The target is a PilZ domain-containing protein from Microvirga.

Target sequence: MSLGLPERRSDARFATMLEGWIRDTESKACIECSVWDLSQSGVRLVISGSADVPLEFELEIPDAGATAMTRLVWTDGTHYGARFTS

Starting nanobody, numbered sequentially along its chain: QLQLVESGGGLVQAGGSLRLSCTASGRNYVMGWFRQGPGKEREFVALIGDVIHMTRYADSVKGRFTISRDNAKNTLYLQMNSLKSEDTAVYYCAASKRFSTRISAYSYWGKGTRVTVSS

The predicted pose of the binder on its target:
Amino acid sequence: MSLGLPERRSDARFATMLEGWIRDTESKACIECSVWDLSQSGVRLVISGSADVPLEFELEIPDAGATAMTRLVWTDGTHYGARFTS
Amino acid sequence: QLQLVESGGGLVQAGGSLRLSCTASGRNYVMGWFRQGPGKEREFVALIGDVIHMTRYADSVKGRFTISRDNAKNTLYLQMNSLKSEDTAVYYCAASKRFSTRISAYSYWGKGTRVTVSS
């Protein structure tokens, strides 16, 4: 699904400061995050505080009206890069 | 079930180097190293995900230890350089479905390999 942002031929990223929610359907945990870089294929998330981020999760971005299954790809401990899987 | 078998422990002089290995049978796990020194609780050392940019180190080992994995061989490594006496511990390989430094997030554990650093 396109999240309503402009797209170039490659995976263009756009800075945002949107609120996001990391949700695992098998867990009661719901982790608040900030959605920074957003593209058609992926996101960069920022999580303040200690959280056990699942490798696979549902990401909800209420202000964008978007929900996507997502997989964690990289992190430096504060920023979390992830790609959409559906 | 995921089985984890560590090897490569031994006796080494302070300032020396040692490389630990962990044979694992699964994919799609965060792999980690933990250690337990004499009279201490088990503590986080390092973790790595499926790709190289998904790593984390305890502050006490940053710059000295390097975690890596070879998914074709199902093997996790810990290269330990500039070893100090406080690195003396039993080192455990562990696996988790979560990106976490907490012991409680790891569901699979090896039996450990002993590292002794002499002065």

All structures here come from computer models, and every effect on binding is predicted from them rather than measured.

What happens on swapping the binder's arginine 102 to lysine? Arg102 sits in CDR3, the third binding loop, and forms a salt bridge with the target's Asp52.

Result: The variant is a poorer predicted binder, so the starting sequence remains the working design. It cannot be placed reliably on the target, leaving its contacts unknown. Since lysine is also positive, charge alone seems not to be enough here.

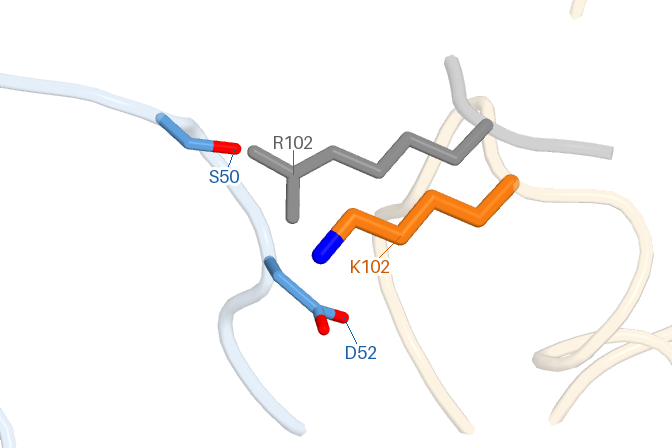
Arginine 102 to lysine, with the old side chain in gray, the new one in orange and target residues Ser50 and Asp52 in blue. The close-ups each come from a single predicted structure, whose polar contacts are dashed; some don't hold up in repeat predictions, and the text doesn't count them.

How does the binder respond to changing phenylalanine 99 to tryptophan? Phe99, also in CDR3, makes a backbone hydrogen bond with the target's Val53 and rests against its Leu72 and Thr75.

Result: The predicted effect is negative, and the swap is dropped. No dependable pose emerges, though the larger double ring may be hard to accommodate.

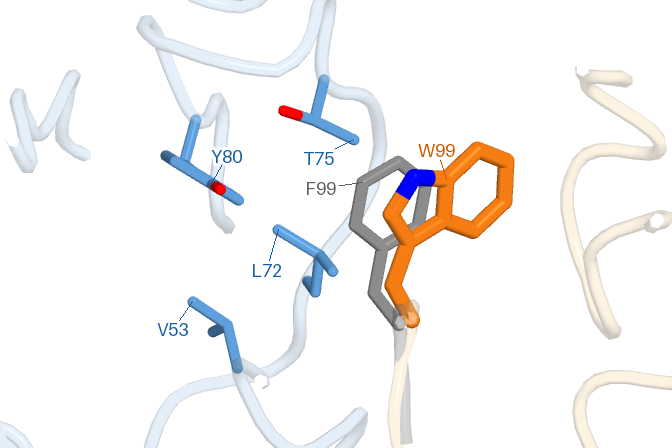
Phenylalanine 99 to tryptophan, beside target residues Val53, Leu72, Thr75 and Tyr80.

What about phenylalanine 99 to valine? This replaces the ring lying against the target's Leu72 and Thr75 with a short, branched side chain.

Result: This variant is expected to be a stronger binder and becomes the working design. Val99 keeps the backbone bond to the target's Val53 but loses the ring's contacts, so contacts alone do not explain the gain. A compact side chain suited to strands may let the two backbones pair more comfortably.

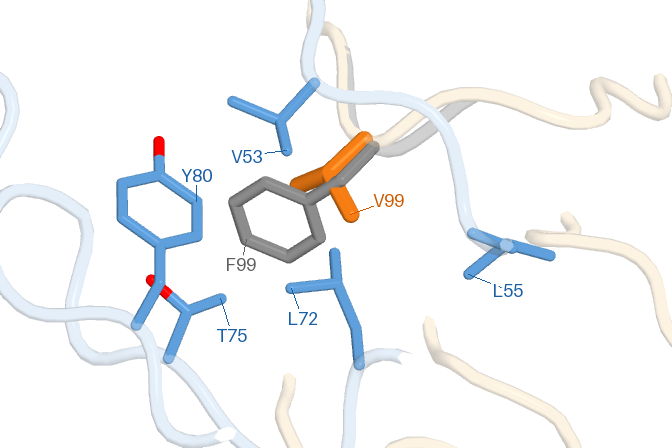
Phenylalanine 99 to valine, among target residues Val53, Leu55, Leu72, Thr75 and Tyr80.

What follows from changing the binder's serine 100 to glutamate? Ser100 lies against the target's Asp52 and hydrogen-bonds to it.

Result: The predicted effect is strongly negative, and Ser100 stays. The variant has no trustworthy pose, but replacing a small hydrogen-bond donor with a longer acid plausibly brings both crowding and repulsion beside that aspartate.

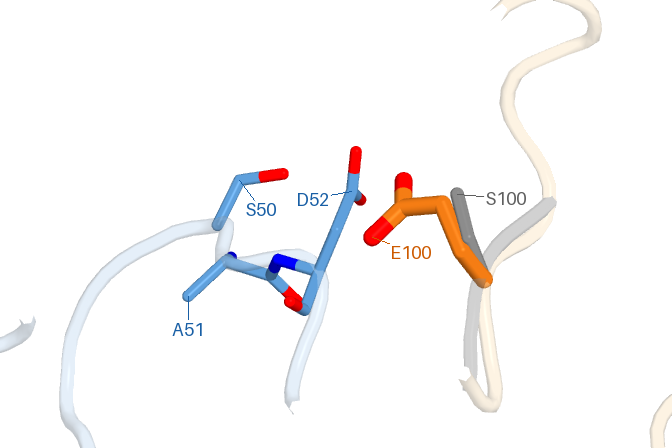
Serine 100 to glutamate, with the variant laid onto the earlier design's pose near target residues Ser50, Ala51 and Asp52.

What does swapping isoleucine 52 to glycine do? In the working design, Ile52 of the binder's CDR2 loop touches Val73 and Trp74 on a target strand.

Result: Predicted binding is about the same, and Ile52 is retained. Glycine makes no lasting contact, while the binder's Asp50 gains contact with the target's Leu55 and a salt bridge to its Arg71. These may offset the lost packing.

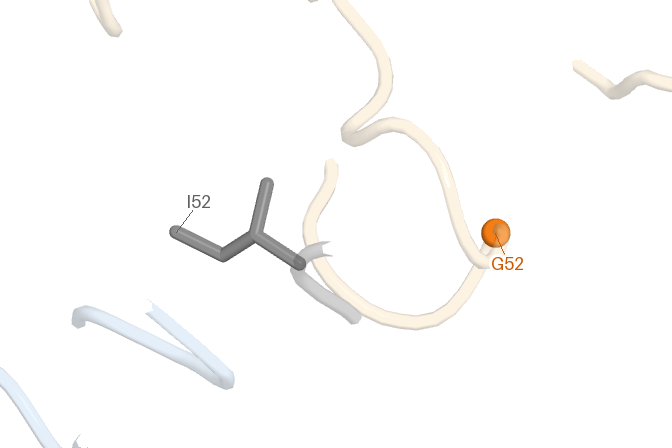
Isoleucine 52 to glycine, with the old binder laid onto the new pose and no target residue near enough to draw.

How does changing histidine 53 to isoleucine play out? His53, the next residue in the binder's CDR2, has no consistent contact with the target.

Result: The variant is a better predicted binder, and Ile53 joins Val99 in the working design. It forms a backbone hydrogen bond with the target's Val73 and leans on Trp74, while the binder's Ile52 now reaches target Leu55. Isoleucine favors an extended backbone, which may help the loop line up along the target strand.

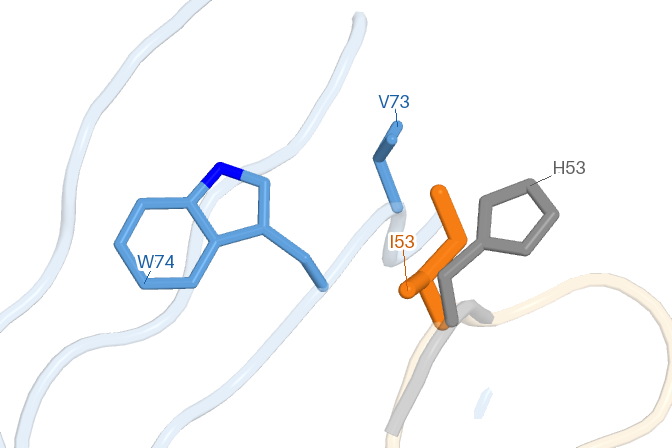
Histidine 53 to isoleucine, next to target residues Val73 and Trp74.

What is the effect of swapping the binder's arginine 98 to tyrosine? Arg98 in CDR3 forms a salt bridge with the target's Asp24, hydrogen-bonds to the backbone of its Asp52, and lies along Asp52, Val53 and Pro54.

Result: The predicted effect is positive, and Tyr98 is carried forward. The salt bridge and the bond to the backbone are gone, but tyrosine touches and hydrogen-bonds to target Asp24 while covering the same stretch from Asp52 to Pro54. A rigid ring with a polar tip may fit this surface better than a flexible charged chain.

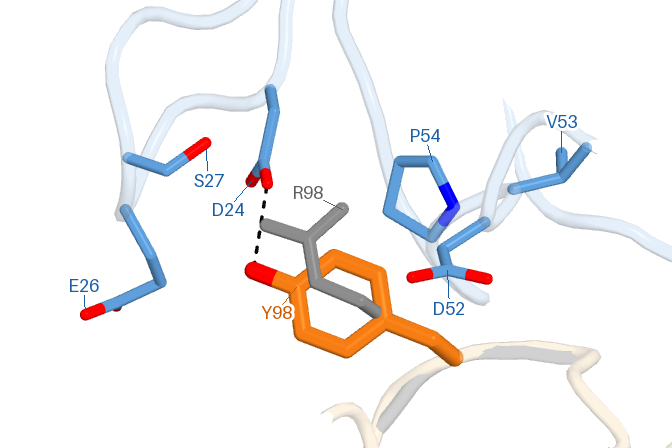
Arginine 98 to tyrosine, with target residues Asp24, Asp52, Val53 and Pro54 among those shown.

What does isoleucine 52 to glycine do in the present working design? The binder's Ile52 now contacts the target's Leu55, Leu72, Val73 and Trp74.

Result: This time the variant is expected to be a much weaker binder, so Ile52 stays. Glycine loses those contacts, and the binder's Ile53 loses its backbone bond to target Val73. Binder Asp50 again picks up target Leu55 and Arg71, and binder Met54 meets target Trp74, apparently without compensating. The same swap probably costs more now because Ile52 packs more widely and supports its neighbor's backbone pairing.

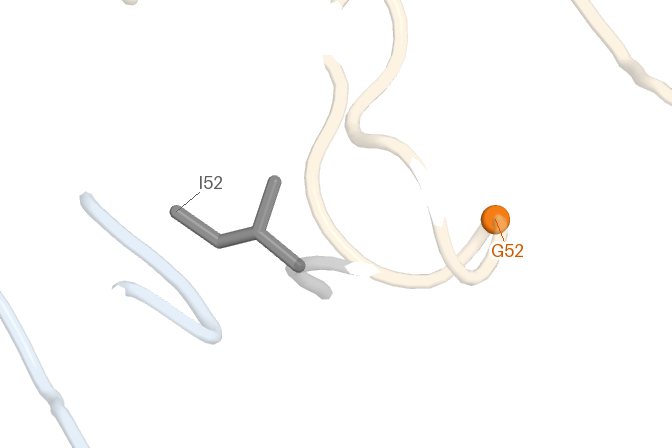
Isoleucine 52 to glycine, with the old binder overlaid on the new pose and no target residue within drawing range.

What comes of changing the binder's lysine 97 to tyrosine? Lys97 in CDR3 meets the target's Leu55 through a hydrogen bond between their backbones.

Result: A much poorer predicted binder results, and Lys97 is kept. Tyr97 makes the same backbone bond, so the contacts leave the loss unexplained.

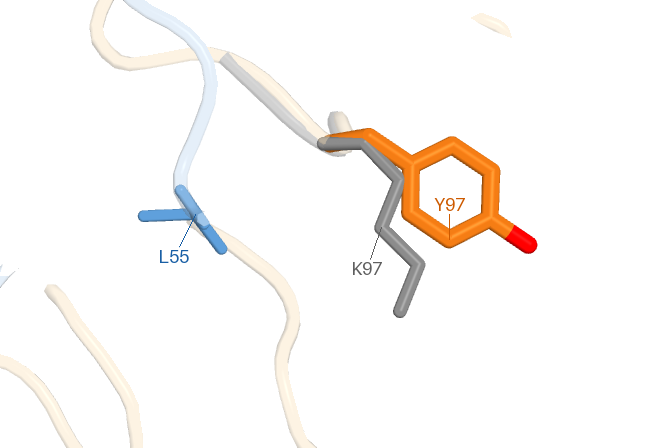
Lysine 97 to tyrosine, beside target residue Leu55.

How does the binder fare on swapping tyrosine 98 to leucine? Tyr98 hydrogen-bonds to the target's Asp24 and lies against that residue, Asp52, Val53 and Pro54.

Result: The predicted effect is sharply negative, leaving Tyr98 in place. Leucine still touches the target's Asp52 and Pro54 but loses Asp24 and Val53. Both arginine and tyrosine reach Asp24 with a polar group, which suggests that this position needs length and hydrogen bonding as well as nonpolar surface.

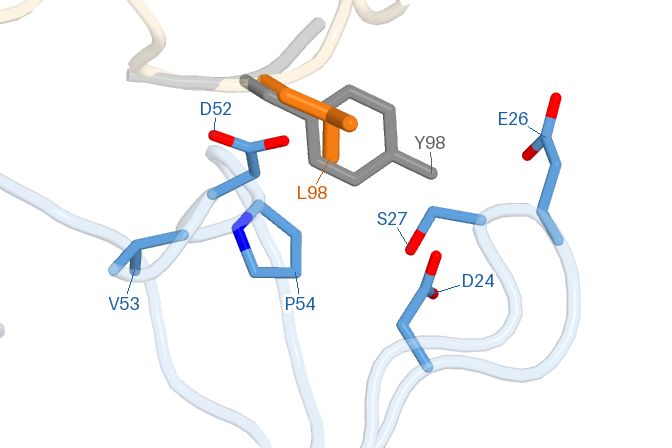
Tyrosine 98 to leucine, near target residues including Asp24, Asp52, Val53 and Pro54.

What if the swap is valine 99 to serine? The binder's Val99 pairs its backbone with the target's Val53 and, in the working design, also touches target Tyr80.

Result: The variant is expected to be a far weaker binder and is set aside. Ser99 preserves the backbone bond but loses the contact with target Tyr80. Small size alone seems insufficient, and valine's nonpolar branches probably supply packing that a hydroxyl cannot.

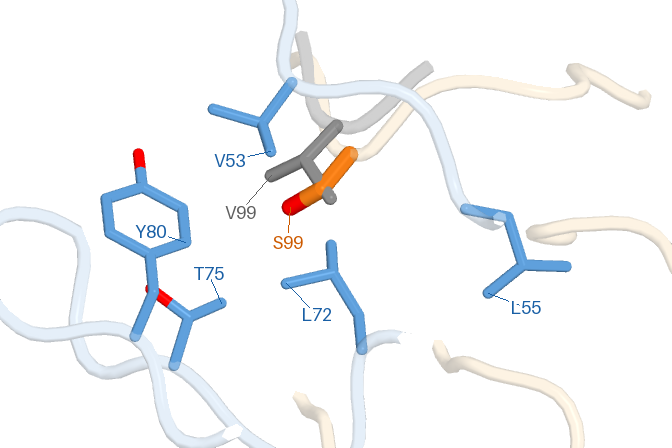
Valine 99 to serine, among target residues Val53, Leu55, Leu72, Thr75 and Tyr80.

And valine 99 to phenylalanine? This restores the binder's starting residue where Val99 bonds to the backbone of target Val53 and contacts target Tyr80.

Result: This is a much poorer predicted binder, so Val99 remains. Phe99 keeps the backbone bond and touches target Thr75, but contacts shift elsewhere. Binder Ile52 loses target Leu55 and Leu72, and binder Ile53 loses its backbone bond to target Val73. Meanwhile, binder Asn28 and Asp50 engage target Arg71, and binder Met54 touches target Trp74. The bulky ring may nudge the nanobody into a position that suits CDR2 less well.

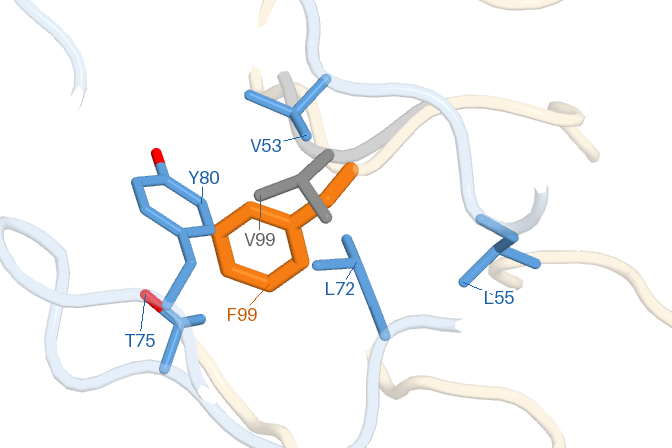
Valine 99 to phenylalanine, with target residues Val53, Leu55, Leu72, Thr75 and Tyr80.

What happens on changing the binder's serine 100 to tyrosine? Ser100 still sits against the target's Asp52 and shares a hydrogen bond with it.

Result: The swap has a large negative predicted effect and is not adopted. The modelling gives no reliable placement. Tyrosine retains a hydroxyl, but on a much larger frame, and together with the glutamate variant this suggests there is little room here.

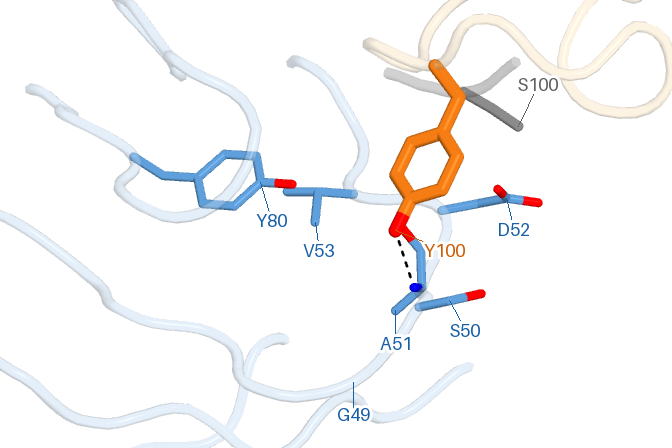
Serine 100 to tyrosine, alongside target residues Gly49 to Val53 and Tyr80.

How does swapping isoleucine 52 to serine affect the binder? A small polar side chain replaces the one touching the target's Leu55, Leu72, Val73 and Trp74.

Result: A much weaker binder is expected, and the working design keeps Ile52. Serine finds no stable contact, and binder Ile53 again loses its backbone bond to target Val73, although binder Met54 gains contact with target Trp74. As with glycine in this same working design, removing the hydrophobic side chain appears to loosen the neighboring backbone pairing.

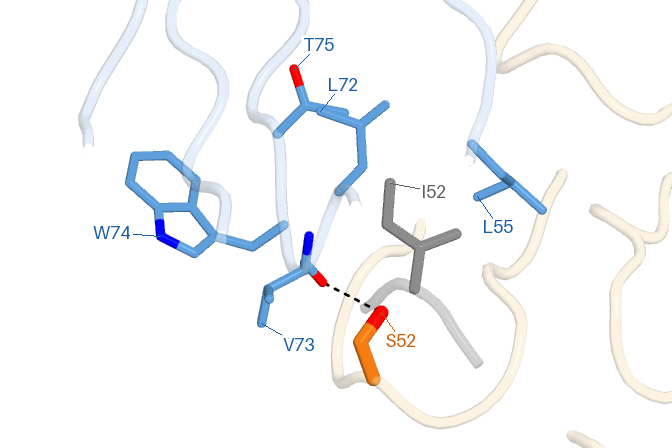
Isoleucine 52 to serine, facing target residues Leu55, Leu72, Val73, Trp74 and Thr75.

What does changing the binder's alanine 105 to glycine bring? Ala105, late in CDR3, only grazes the target's Asp52.

Result: The variant is a poorer predicted binder, and Ala105 stays. Gly105 has the same marginal contact, so the interface offers no clear explanation. Glycine may simply make the loop more flexible.

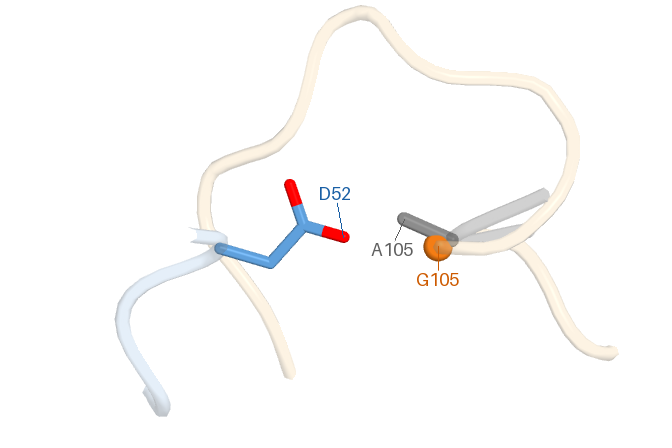
Alanine 105 to glycine, near target residue Asp52.

What follows from swapping the binder's arginine 102 to glutamate? Arg102 now hydrogen-bonds to both the backbone and side chain of the target's Ser50, besides its salt bridge with target Asp52.

Result: The predicted effect is negative, so Arg102 is retained. Glu102 makes no persistent contact with the target and is probably repelled by the aspartate. Since lysine also falls short, arginine's broad hydrogen-bonding tip likely matters along with its charge.

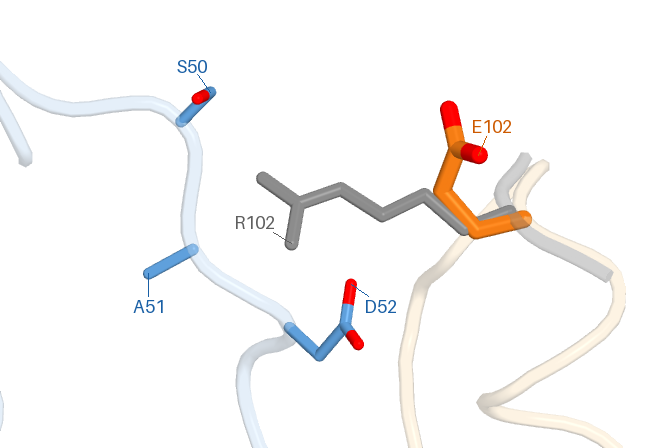
Arginine 102 to glutamate, beside target residues Ser50, Ala51 and Asp52.

The best design overall combines phenylalanine 99 to valine, histidine 53 to isoleucine and arginine 98 to tyrosine. It is expected to be a much stronger binder than the starting nanobody, and its interface is modelled with moderate confidence.

Final sequence: QLQLVESGGGLVQAGGSLRLSCTASGRNYVMGWFRQGPGKEREFVALIGDVIIMTRYADSVKGRFTISRDNAKNTLYLQMNSLKSEDTAVYYCAASKYVSTRISAYSYWGKGTRVTVSS

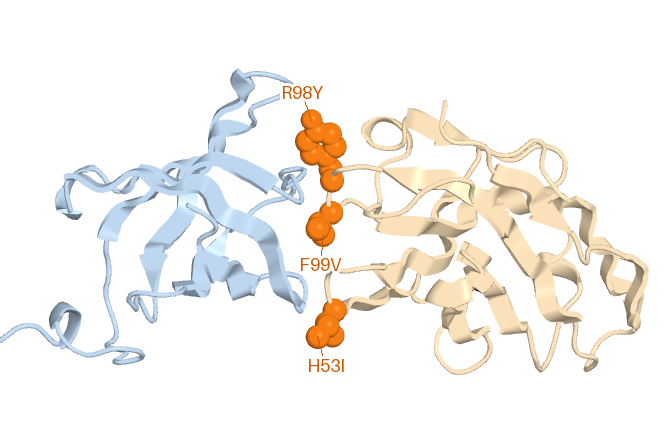
The whole final complex, with the target in pale blue, the binder in pale orange and the side chains that differ from the start as orange spheres.

Against this target, the predictions favor a binder that pairs its backbone with two stretches of the target chain. In CDR3, Lys97 and Val99 bond to the target's Leu55 and Val53. In CDR2, Ile53 bonds to the target's Val73 and Thr75 and rests on its Trp74. Branched hydrophobic side chains are preferred at binder positions 52, 53 and 99, with Ile52 covering the target's patch of Leu55, Leu72, Val73 and Trp74. The favored polar contacts come from a tyrosine at 98 reaching target Asp24, a small serine at 100 beside target Asp52, and an arginine at 102 engaging target Asp52 and Ser50.

The predictions argue against large rings or serine at binder position 99, longer side chains at 100, leucine at 98, tyrosine at 97, lysine or glutamate at 102, and glycine at 105. Once CDR2 is paired with the target strand, they also disfavor trimming Ile52 to glycine or serine.